Designing an antibody Fv against a plant Myb-like protein

The surface our binder covers is made of helices and loops, with charged and hydrophobic side chains lying close together. It belongs to a Myb-like domain-containing protein from the flowering plants (Mesangiospermae), and the sequence shown may be a single domain of that protein. The binder is an antibody Fv, with chains VH and VL.

Target sequence: MSSSQSQGSTGTWTAKQNKAFEKALAVYDMDTPDRWSNIAKAVGGNKTAEEVKRHYDILVHDILFIESGGVPFPNYKDH

Starting binder: VH: QVQLTESGPGLVAPSQSLSITCTVSGFSLSILGMHWVRQPPGKGLEWLVVIIFDGDTYYNSALKSRLSISKDNSKSQVFLKMNSLQTDDTAMYYCARLAGTNYWGQGTTLTVSS VL: DIELTQSPATLSVTPGDSVSLSCRASQSISKFLHWYQQKSHESPRLLIKYASTLESGIPSRFSGSGSGTDFTLSINSVETEDFGMYFCQQANTLIRTFGGGTKLEIK

Backbone model:
Amino acid sequence: MSSSQSQGSTGTWTAKQNKAFEKALAVYDMDTPDRWSNIAKAVGGNKTAEEVKRHYDILVHDILFIESGGVPFPNYKDH
Amino acid sequence: QVQLTESGPGLVAPSQSLSITCTVSGFSLSILGMHWVRQPPGKGLEWLVVIIFDGDTYYNSALKSRLSISKDNSKSQVFLKMNSLQTDDTAMYYCARLAGTNYWGQGTTLTVSS
Amino acid sequence: DIELTQSPATLSVTPGDSVSLSCRASQSISKFLHWYQQKSHESPRLLIKYASTLESGIPSRFSGSGSGTDFTLSINSVETEDFGMYFCQQANTLIRTFGGGTKLEIK
Repeated sequence: MSSSQSQGSTGTWTAKQNKAFEKALAVYDMDTPDRWSNIAKAVGGNKTAEEVKRHYDILVHDILFIESGGVPFPNYKDH
Repeated sequence: QVQLTESGPGLVAPSQSLSITCTVSGFSLSILGMHWVRQPPGKGLEWLVVIIFDGDTYYNSALKSRLSISKDNSKSQVFLKMNSLQTDDTAMYYCARLAGTNYWGQGTTLTVSS
Repeated sequence: DIELTQSPATLSVTPGDSVSLSCRASQSISKFLHWYQQKSHESPRLLIKYASTLESGIPSRFSGSGSGTDFTLSINSVETEDFGMYFCQQANTLIRTFGGGTKLEIK
């Protein structure tokens, strides 16, 4: 059951938000306590830890697809 | 197992350029970034630069005009270049991960001497 | 830039003593502070991450505390292999900062 309120588009990330996300990934790595919450604070725009984690999972998938020799479709706008 | 290995020229004359390579195994440079740190003999650690996964770079402001960093993800290598070397650039140079995921190479010594 | 000030510069102690090393940040870095040990001719070795989390493989006589601007590394009952340099490092920003170091030496 979805909440009665959706705070903005969860699939839309601005260029500024994506840049903040990339910088925060360089600060907060896999061993950082509360990693996704810290990244969400850095990104702003009411992005949640869950949205940030999902955004990261897409990024990792795209990187692994490239490393396997595939050609990923850009999909940051849809997520 | 993560391993970081620096290689460089050892001895360089003043006014020349440094070029050193960090070879990485055990994680992907496409996902994670890399830092460079130096340590002059008998002195403390000085952070130099980071290259993050997307290729963006951030430099120690005092050294920015002389530093450049690049990487080749397919070769798992990071490259540090420093121009206009002086004797006070003599130091051990390390590549490193500096977060909770924390790894240091063994370092490579640079001596800048006539 | 975030400056880290370590004190004292040198600590002379006898094995078995307990000691505390101080690291002060010029602005809040929350808990994003790491402590390193460095022995002669070796790379730095992580001891404590995120102010208080003991790194795997590090003896439990090492502990860390603090948040914000004031941080402490404690060594309970110093052993002979503990002598060397100790550095703190902030990890709150892309640009990292190291303290100037504390030398722990035998009295």

All structures and binding effects here are computed estimates that only experiment could confirm. Residues are numbered sequentially along each chain, with no antibody numbering scheme. Each round makes one or more swaps in the current lead, the best design so far. We begin with a lead that the model cannot place reliably on the target.

Round 1. If the binder takes on VH Ser30His, its engagement with the target will likely be preserved. The swap replaces a small hydroxyl side chain in CDR-H1 with a larger imidazole ring. Neither version settles into a dependable pose, so we have no contacts to compare, and the starting design stays the lead.

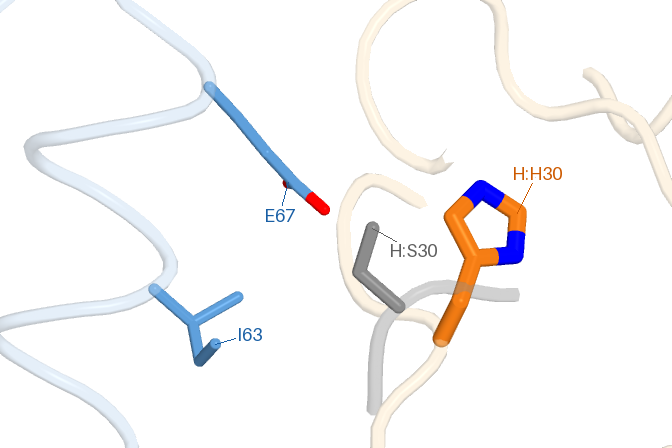
VH Ser30His near target Ile63 and Glu67, with the old side chain in gray, the new one in orange and target residues in blue. The close-ups each come from a single predicted structure, whose polar contacts are dashed; the description keeps to bonds found in a majority of the models.

Round 2. With VL Phe32Met, the binder is likely on par with the current lead. A flat aromatic ring in CDR-L1 gives way to a flexible chain that is still hydrophobic. Placement remains uncertain, so the tie says little about what this position needs. We keep the phenylalanine.

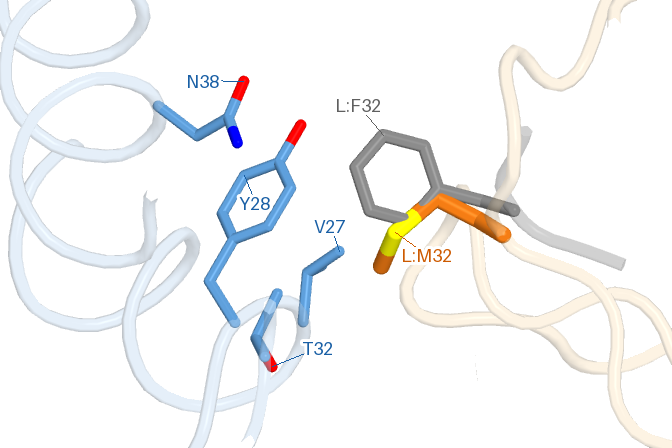
VL Phe32Met with target Val27, Tyr28, Thr32 and Asn38.

Round 3. The VH Ile52Phe/Thr101Arg variant, modelled in complex with the target, is seemingly a weaker binder. It adds bulk to CDR-H2 and a long, positively charged side chain to CDR-H3. There are no trustworthy contacts to explain the decline, and we cannot divide it between swaps made together. Both are dropped.

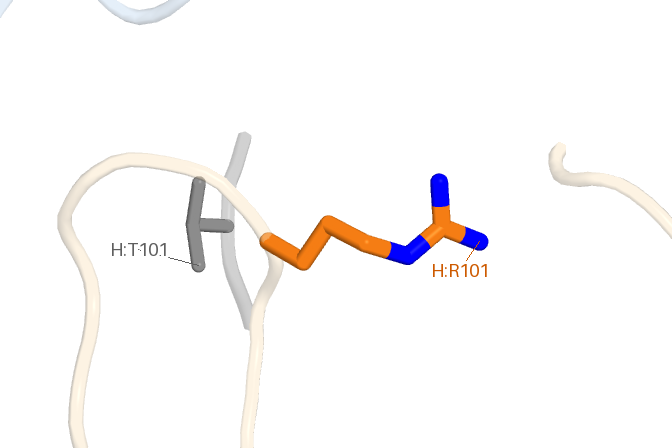
VH Thr101Arg, with the old binder superimposed on the new pose and no target residue near enough to draw.

Round 4. If the binder takes on VL Tyr50Arg, its engagement will likely be impaired. Arginine can still donate hydrogen bonds from this CDR-L2 position, but it lacks tyrosine's broad aromatic face. Losing the ring may be the cost, although without a settled pose that is only an inference. Tyrosine stays.

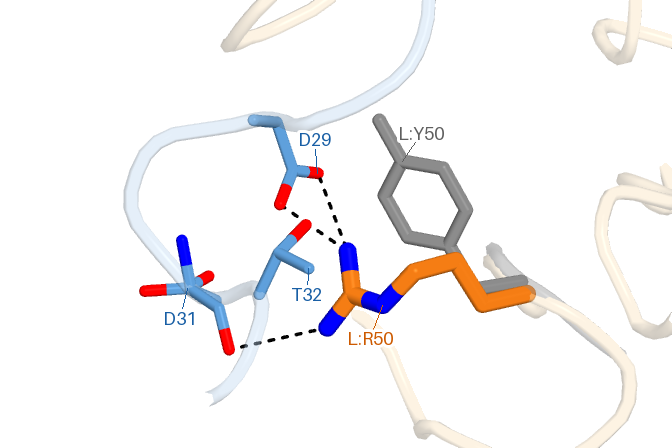
VL Tyr50Arg with target Asp29, Asp31 and Thr32, the old binder superimposed on the new pose.

Round 5. Pairing VH Ser30Glu with VL Arg96Gln gives a binder that is likely looser than the current lead. One swap adds a negative charge to CDR-H1 and the other removes a positive charge from CDR-L3. A more negative binder might suit the target's acidic residues poorly, but no reliable pose supports that reading. Neither swap is kept.

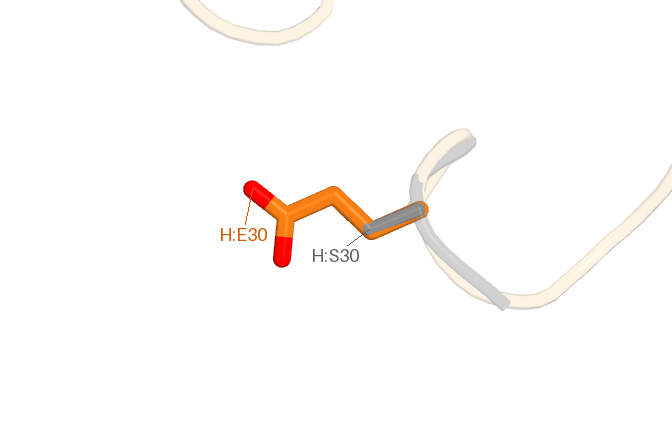
VH Ser30Glu, with the old binder superimposed on the new pose and no target residue within drawing range.

Round 6. Modelled with the target, the VH Thr101Leu/VL Tyr50Asp variant appears to be a weaker binder. CDR-H3 trades a hydroxyl for hydrophobic bulk, while CDR-L2 trades its ring for a short acid. The result agrees with round 4 in favoring VL Tyr50, though the VH swap could also be responsible. The pose is still unresolved, and the lead is unchanged.

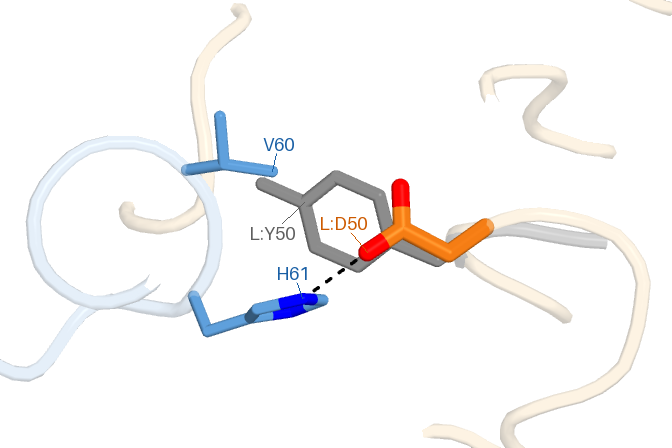
VL Tyr50Asp with target Val60 and His61, the old binder superimposed on the new pose.

Round 7. Should the binder take on VH Gly100Ser, its engagement is expected to suffer. Glycine takes up minimal room and allows backbone angles that other residues find costly, so even serine may crowd or reshape CDR-H3. We have no firm contacts to check this against. The glycine is retained.

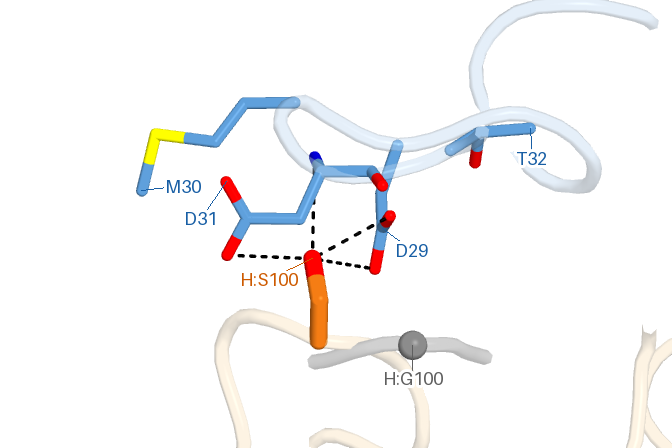
VH Gly100Ser beside target Asp29, Met30, Asp31 and Thr32.

Round 8. For VH Asp54Ile/Thr101Tyr, the prediction is a looser binder than the current lead. An acid in CDR-H2 becomes hydrophobic, and a small CDR-H3 residue becomes a large aromatic one. The extra nonpolar surface does not yield a definite pose, and the fault could lie with either swap. We discard both.

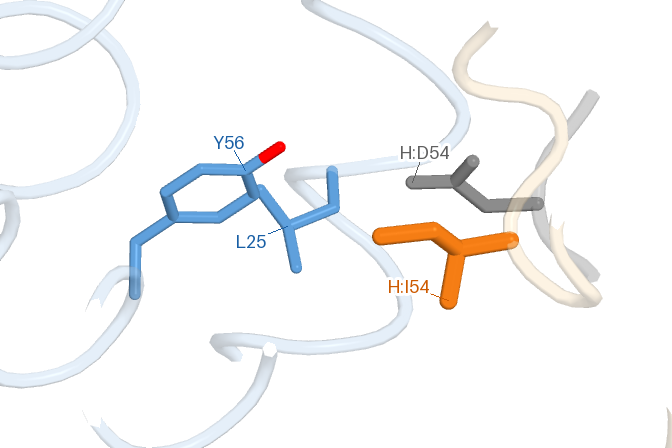
VH Asp54Ile with target Leu25 and Tyr56, the old binder superimposed on the new pose.

Round 9. The VH Tyr58Glu variant, modelled in complex, is seemingly no different as a binder. The original CDR-H2 tyrosine has no dependable contacts, whereas the glutamate forms a salt bridge with target Lys23. Exposed charges pay a price for shedding water, which may be why this pairing brings no clear benefit. The starting design remains the lead.

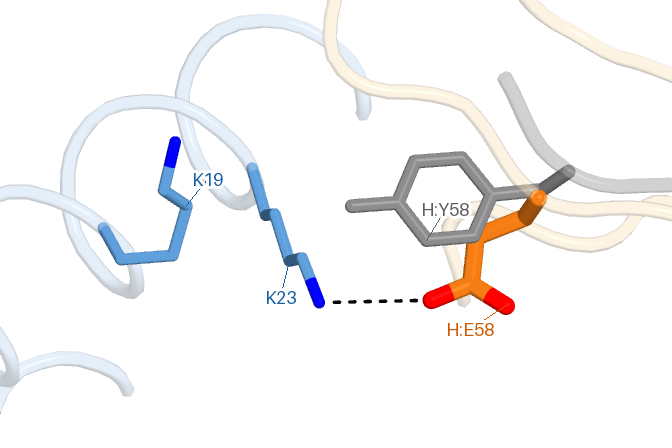
VH Tyr58Glu with target Lys19 and Lys23.

Round 10. If the binder takes on VH Ile31Leu/Gly33Pro, its engagement will likely be greatly enhanced. Where the lead had no settled placement, VH Leu31 now rests against target Ile63 and VH Pro33 against target Ala26, both on helices. Leucine branches farther from the backbone than isoleucine and may fit this hydrophobic patch better. Proline restricts the backbone, perhaps holding CDR-H1 in shape while its ring covers the small alanine. The credit belongs to the pair, since neither swap is tested alone. This variant becomes the current lead.

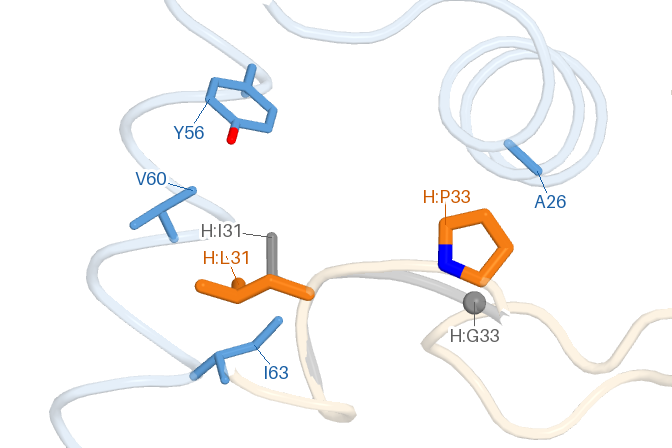
VH Ile31Leu/Gly33Pro with target Ala26, Tyr56, Val60 and Ile63.

Round 11. With VH Thr101Arg, the binder is likely on par with the new lead. The threonine makes hydrogen bonds to target Asp29, including one through the backbone, and lies against both Asp29 and Met30. Arginine gives these up and only grazes target Asp31. Meanwhile, VL Tyr50 gains a hydrogen bond to target Asp29 and contact with Asp31, which plausibly compensates. Notice that putting a positive charge near acids does not guarantee a salt bridge. We keep the threonine.

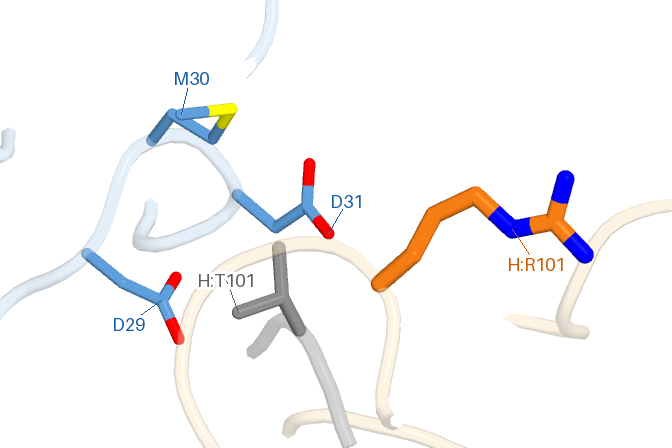
VH Thr101Arg with target Asp29, Met30 and Asp31.

Round 12. In the modelled complex, VL Asn92Ser seems to bind about as well as the current lead. Asparagine and serine alike only brush target Val27 and Tyr28, suggesting that this CDR-L3 position contributes little. Elsewhere, VH Thr101 stops packing against target Asp29, at no evident cost. The swap is not adopted.

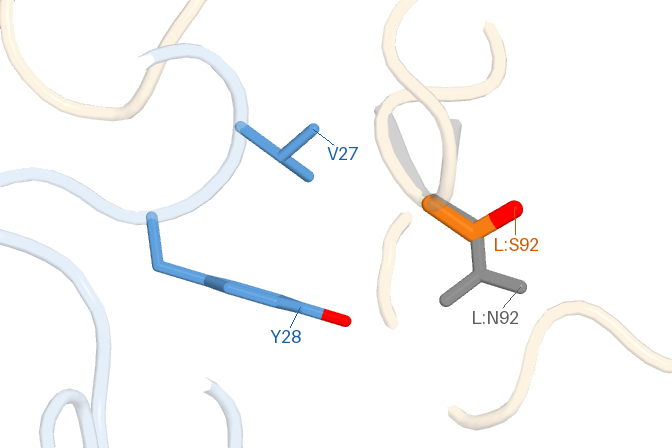
VL Asn92Ser with target Val27 and Tyr28.

Round 13. If the current lead takes on VH Tyr58Glu, its engagement will likely be preserved. Here the tyrosine lies against target Lys23, while the glutamate finds no lasting partner, so the salt bridge of round 9 does not recur. VH Thr101 also loses its hold on target Asp29. In exchange, VH Ile52 reaches target Lys23, and new hydrogen bonds link VH Ser28 to target Glu67 and VL Tyr50 to target Asp29. Gains and losses appear to balance, and the tyrosine stays.

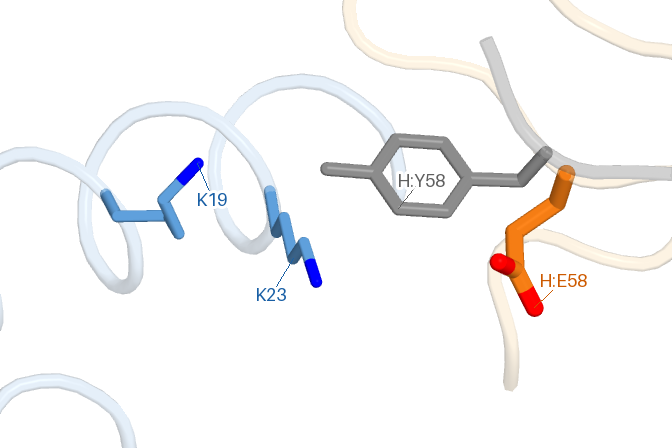
VH Tyr58Glu in the current lead, with target Lys19 and Lys23.

Round 14. The combination VH Ile52Leu/Thr101Arg is likely looser than the current lead. Isoleucine sits against target Glu22 and Ala26, but leucine shifts to Lys23. The arginine behaves as in round 11, giving up target Asp29 and Met30 and skimming Asp31 while VL Tyr50 picks up contacts. Because Thr101Arg alone is roughly neutral on this lead, suspicion falls on Ile52Leu, by itself or in combination. Isoleucine's branch near the backbone may suit this spot, which would also fit the phenylalanine result in round 3. Neither swap goes forward.

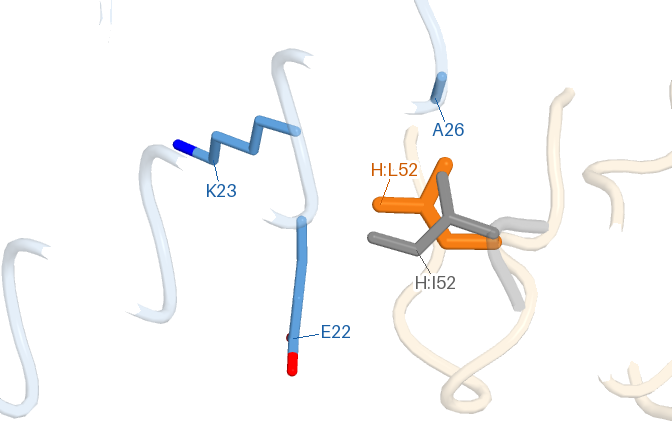
VH Ile52Leu with target Glu22, Lys23 and Ala26.

Round 15. The VL Tyr50Gly variant, modelled with the target, is seemingly a far weaker binder. In the lead, the tyrosine hydrogen-bonds to target Thr32 and lies against Thr32 and Pro33. With glycine, the model can no longer place the binder with any assurance. Together with the arginine and aspartate variants, this suggests that the target loop favors a broad ring bearing a polar tip. We keep VL Tyr50.

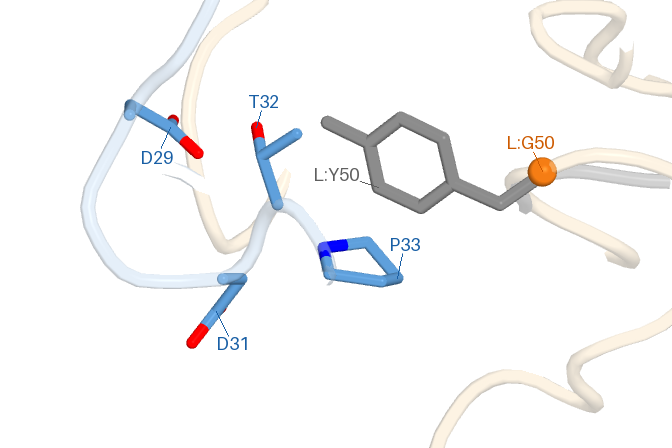
VL Tyr50Gly superimposed on the lead's pose, with target Asp29, Asp31, Thr32 and Pro33.

Round 16. If the binder takes on VH Phe53Arg, its engagement will likely be greatly enhanced. The CDR-H2 phenylalanine presses against target Glu22, Leu25 and Leu59, covering an acid without offering it a polar partner. Arginine loses the Leu25 contact, but keeps Leu59 and forms a salt bridge with Glu22. The probable advantage is that its hydrocarbon stem serves the leucine while its charged tip serves the glutamate. This variant becomes the lead.

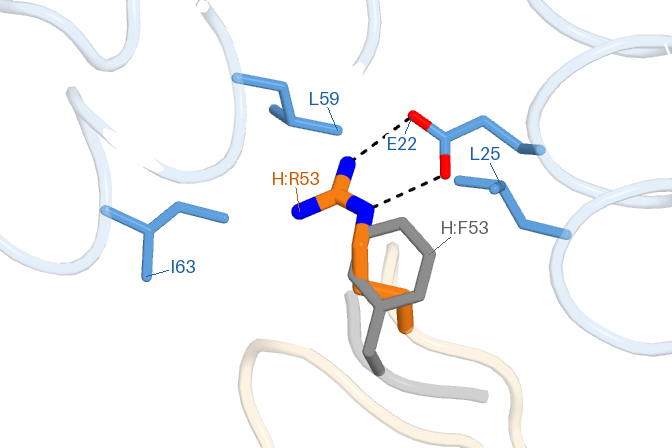
VH Phe53Arg with target Glu22, Leu25, Leu59 and Ile63.

The best design overall is therefore VH Ile31Leu/Gly33Pro/Phe53Arg, with VL unchanged. It has a confidently modelled interface and is predicted to bind far better than the starting design.

Final binder: VH: QVQLTESGPGLVAPSQSLSITCTVSGFSLSLLPMHWVRQPPGKGLEWLVVIIRDGDTYYNSALKSRLSISKDNSKSQVFLKMNSLQTDDTAMYYCARLAGTNYWGQGTTLTVSS VL: DIELTQSPATLSVTPGDSVSLSCRASQSISKFLHWYQQKSHESPRLLIKYASTLESGIPSRFSGSGSGTDFTLSINSVETEDFGMYFCQQANTLIRTFGGGTKLEIK

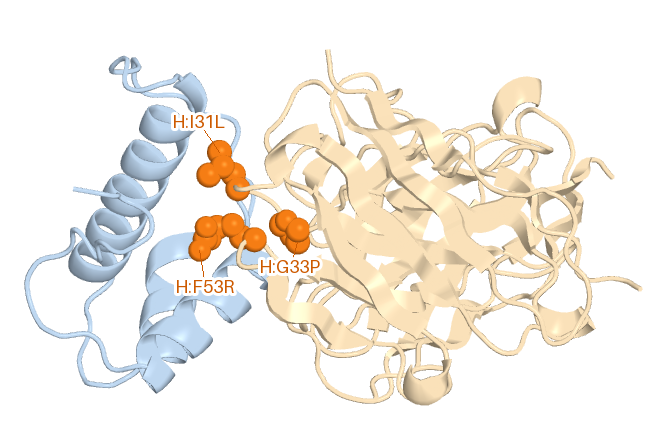
The whole final complex, with the target in pale blue, the binder in pale orange and side chains that differ from the start as orange spheres.

What does this target want? On its helices, the predictions favor well-fitted hydrophobic side chains. VH Leu31 meets target Val60 and Ile63 as well as the loop residue His79, while VH Pro33 and Ile52 close around target Ala26. VL Leu94 adds contact with target Lys23, Ala26 and Val27. Where target Glu22 adjoins Leu59, the favored residue is long and positively charged, as VH Arg53 is.

On the target loop from Tyr28 to Pro33, the predictions favor an aromatic hydrogen-bonding residue at VL Tyr50, which engages target Asp29, Asp31, Thr32 and Pro33. Glycine is preferred at VH position 100, where the final model shows a backbone hydrogen bond to target Asp29.

Other polar contacts complete that model, though their individual worth is untested. VH Asp56 pairs with target Lys19, VH Arg97 with target Asp78, and VL Lys49 with target Asp31. VH Ser28 and Ser30 hydrogen-bond to target Glu67, and VL Arg96 to the backbone of target Ala26. VH Asp54 remains close to the like-charged target Glu22.

VH positions 58 and 101 and VL position 92 tolerate the single swaps tried, with no predicted gain. The predictions argue against removing the ring of VL Tyr50, adding a side chain at VH Gly100 and, less certainly, reshaping VH Ile52. They favor a binder that covers the hydrophobic patches and gives the neighboring charges a partner within reach.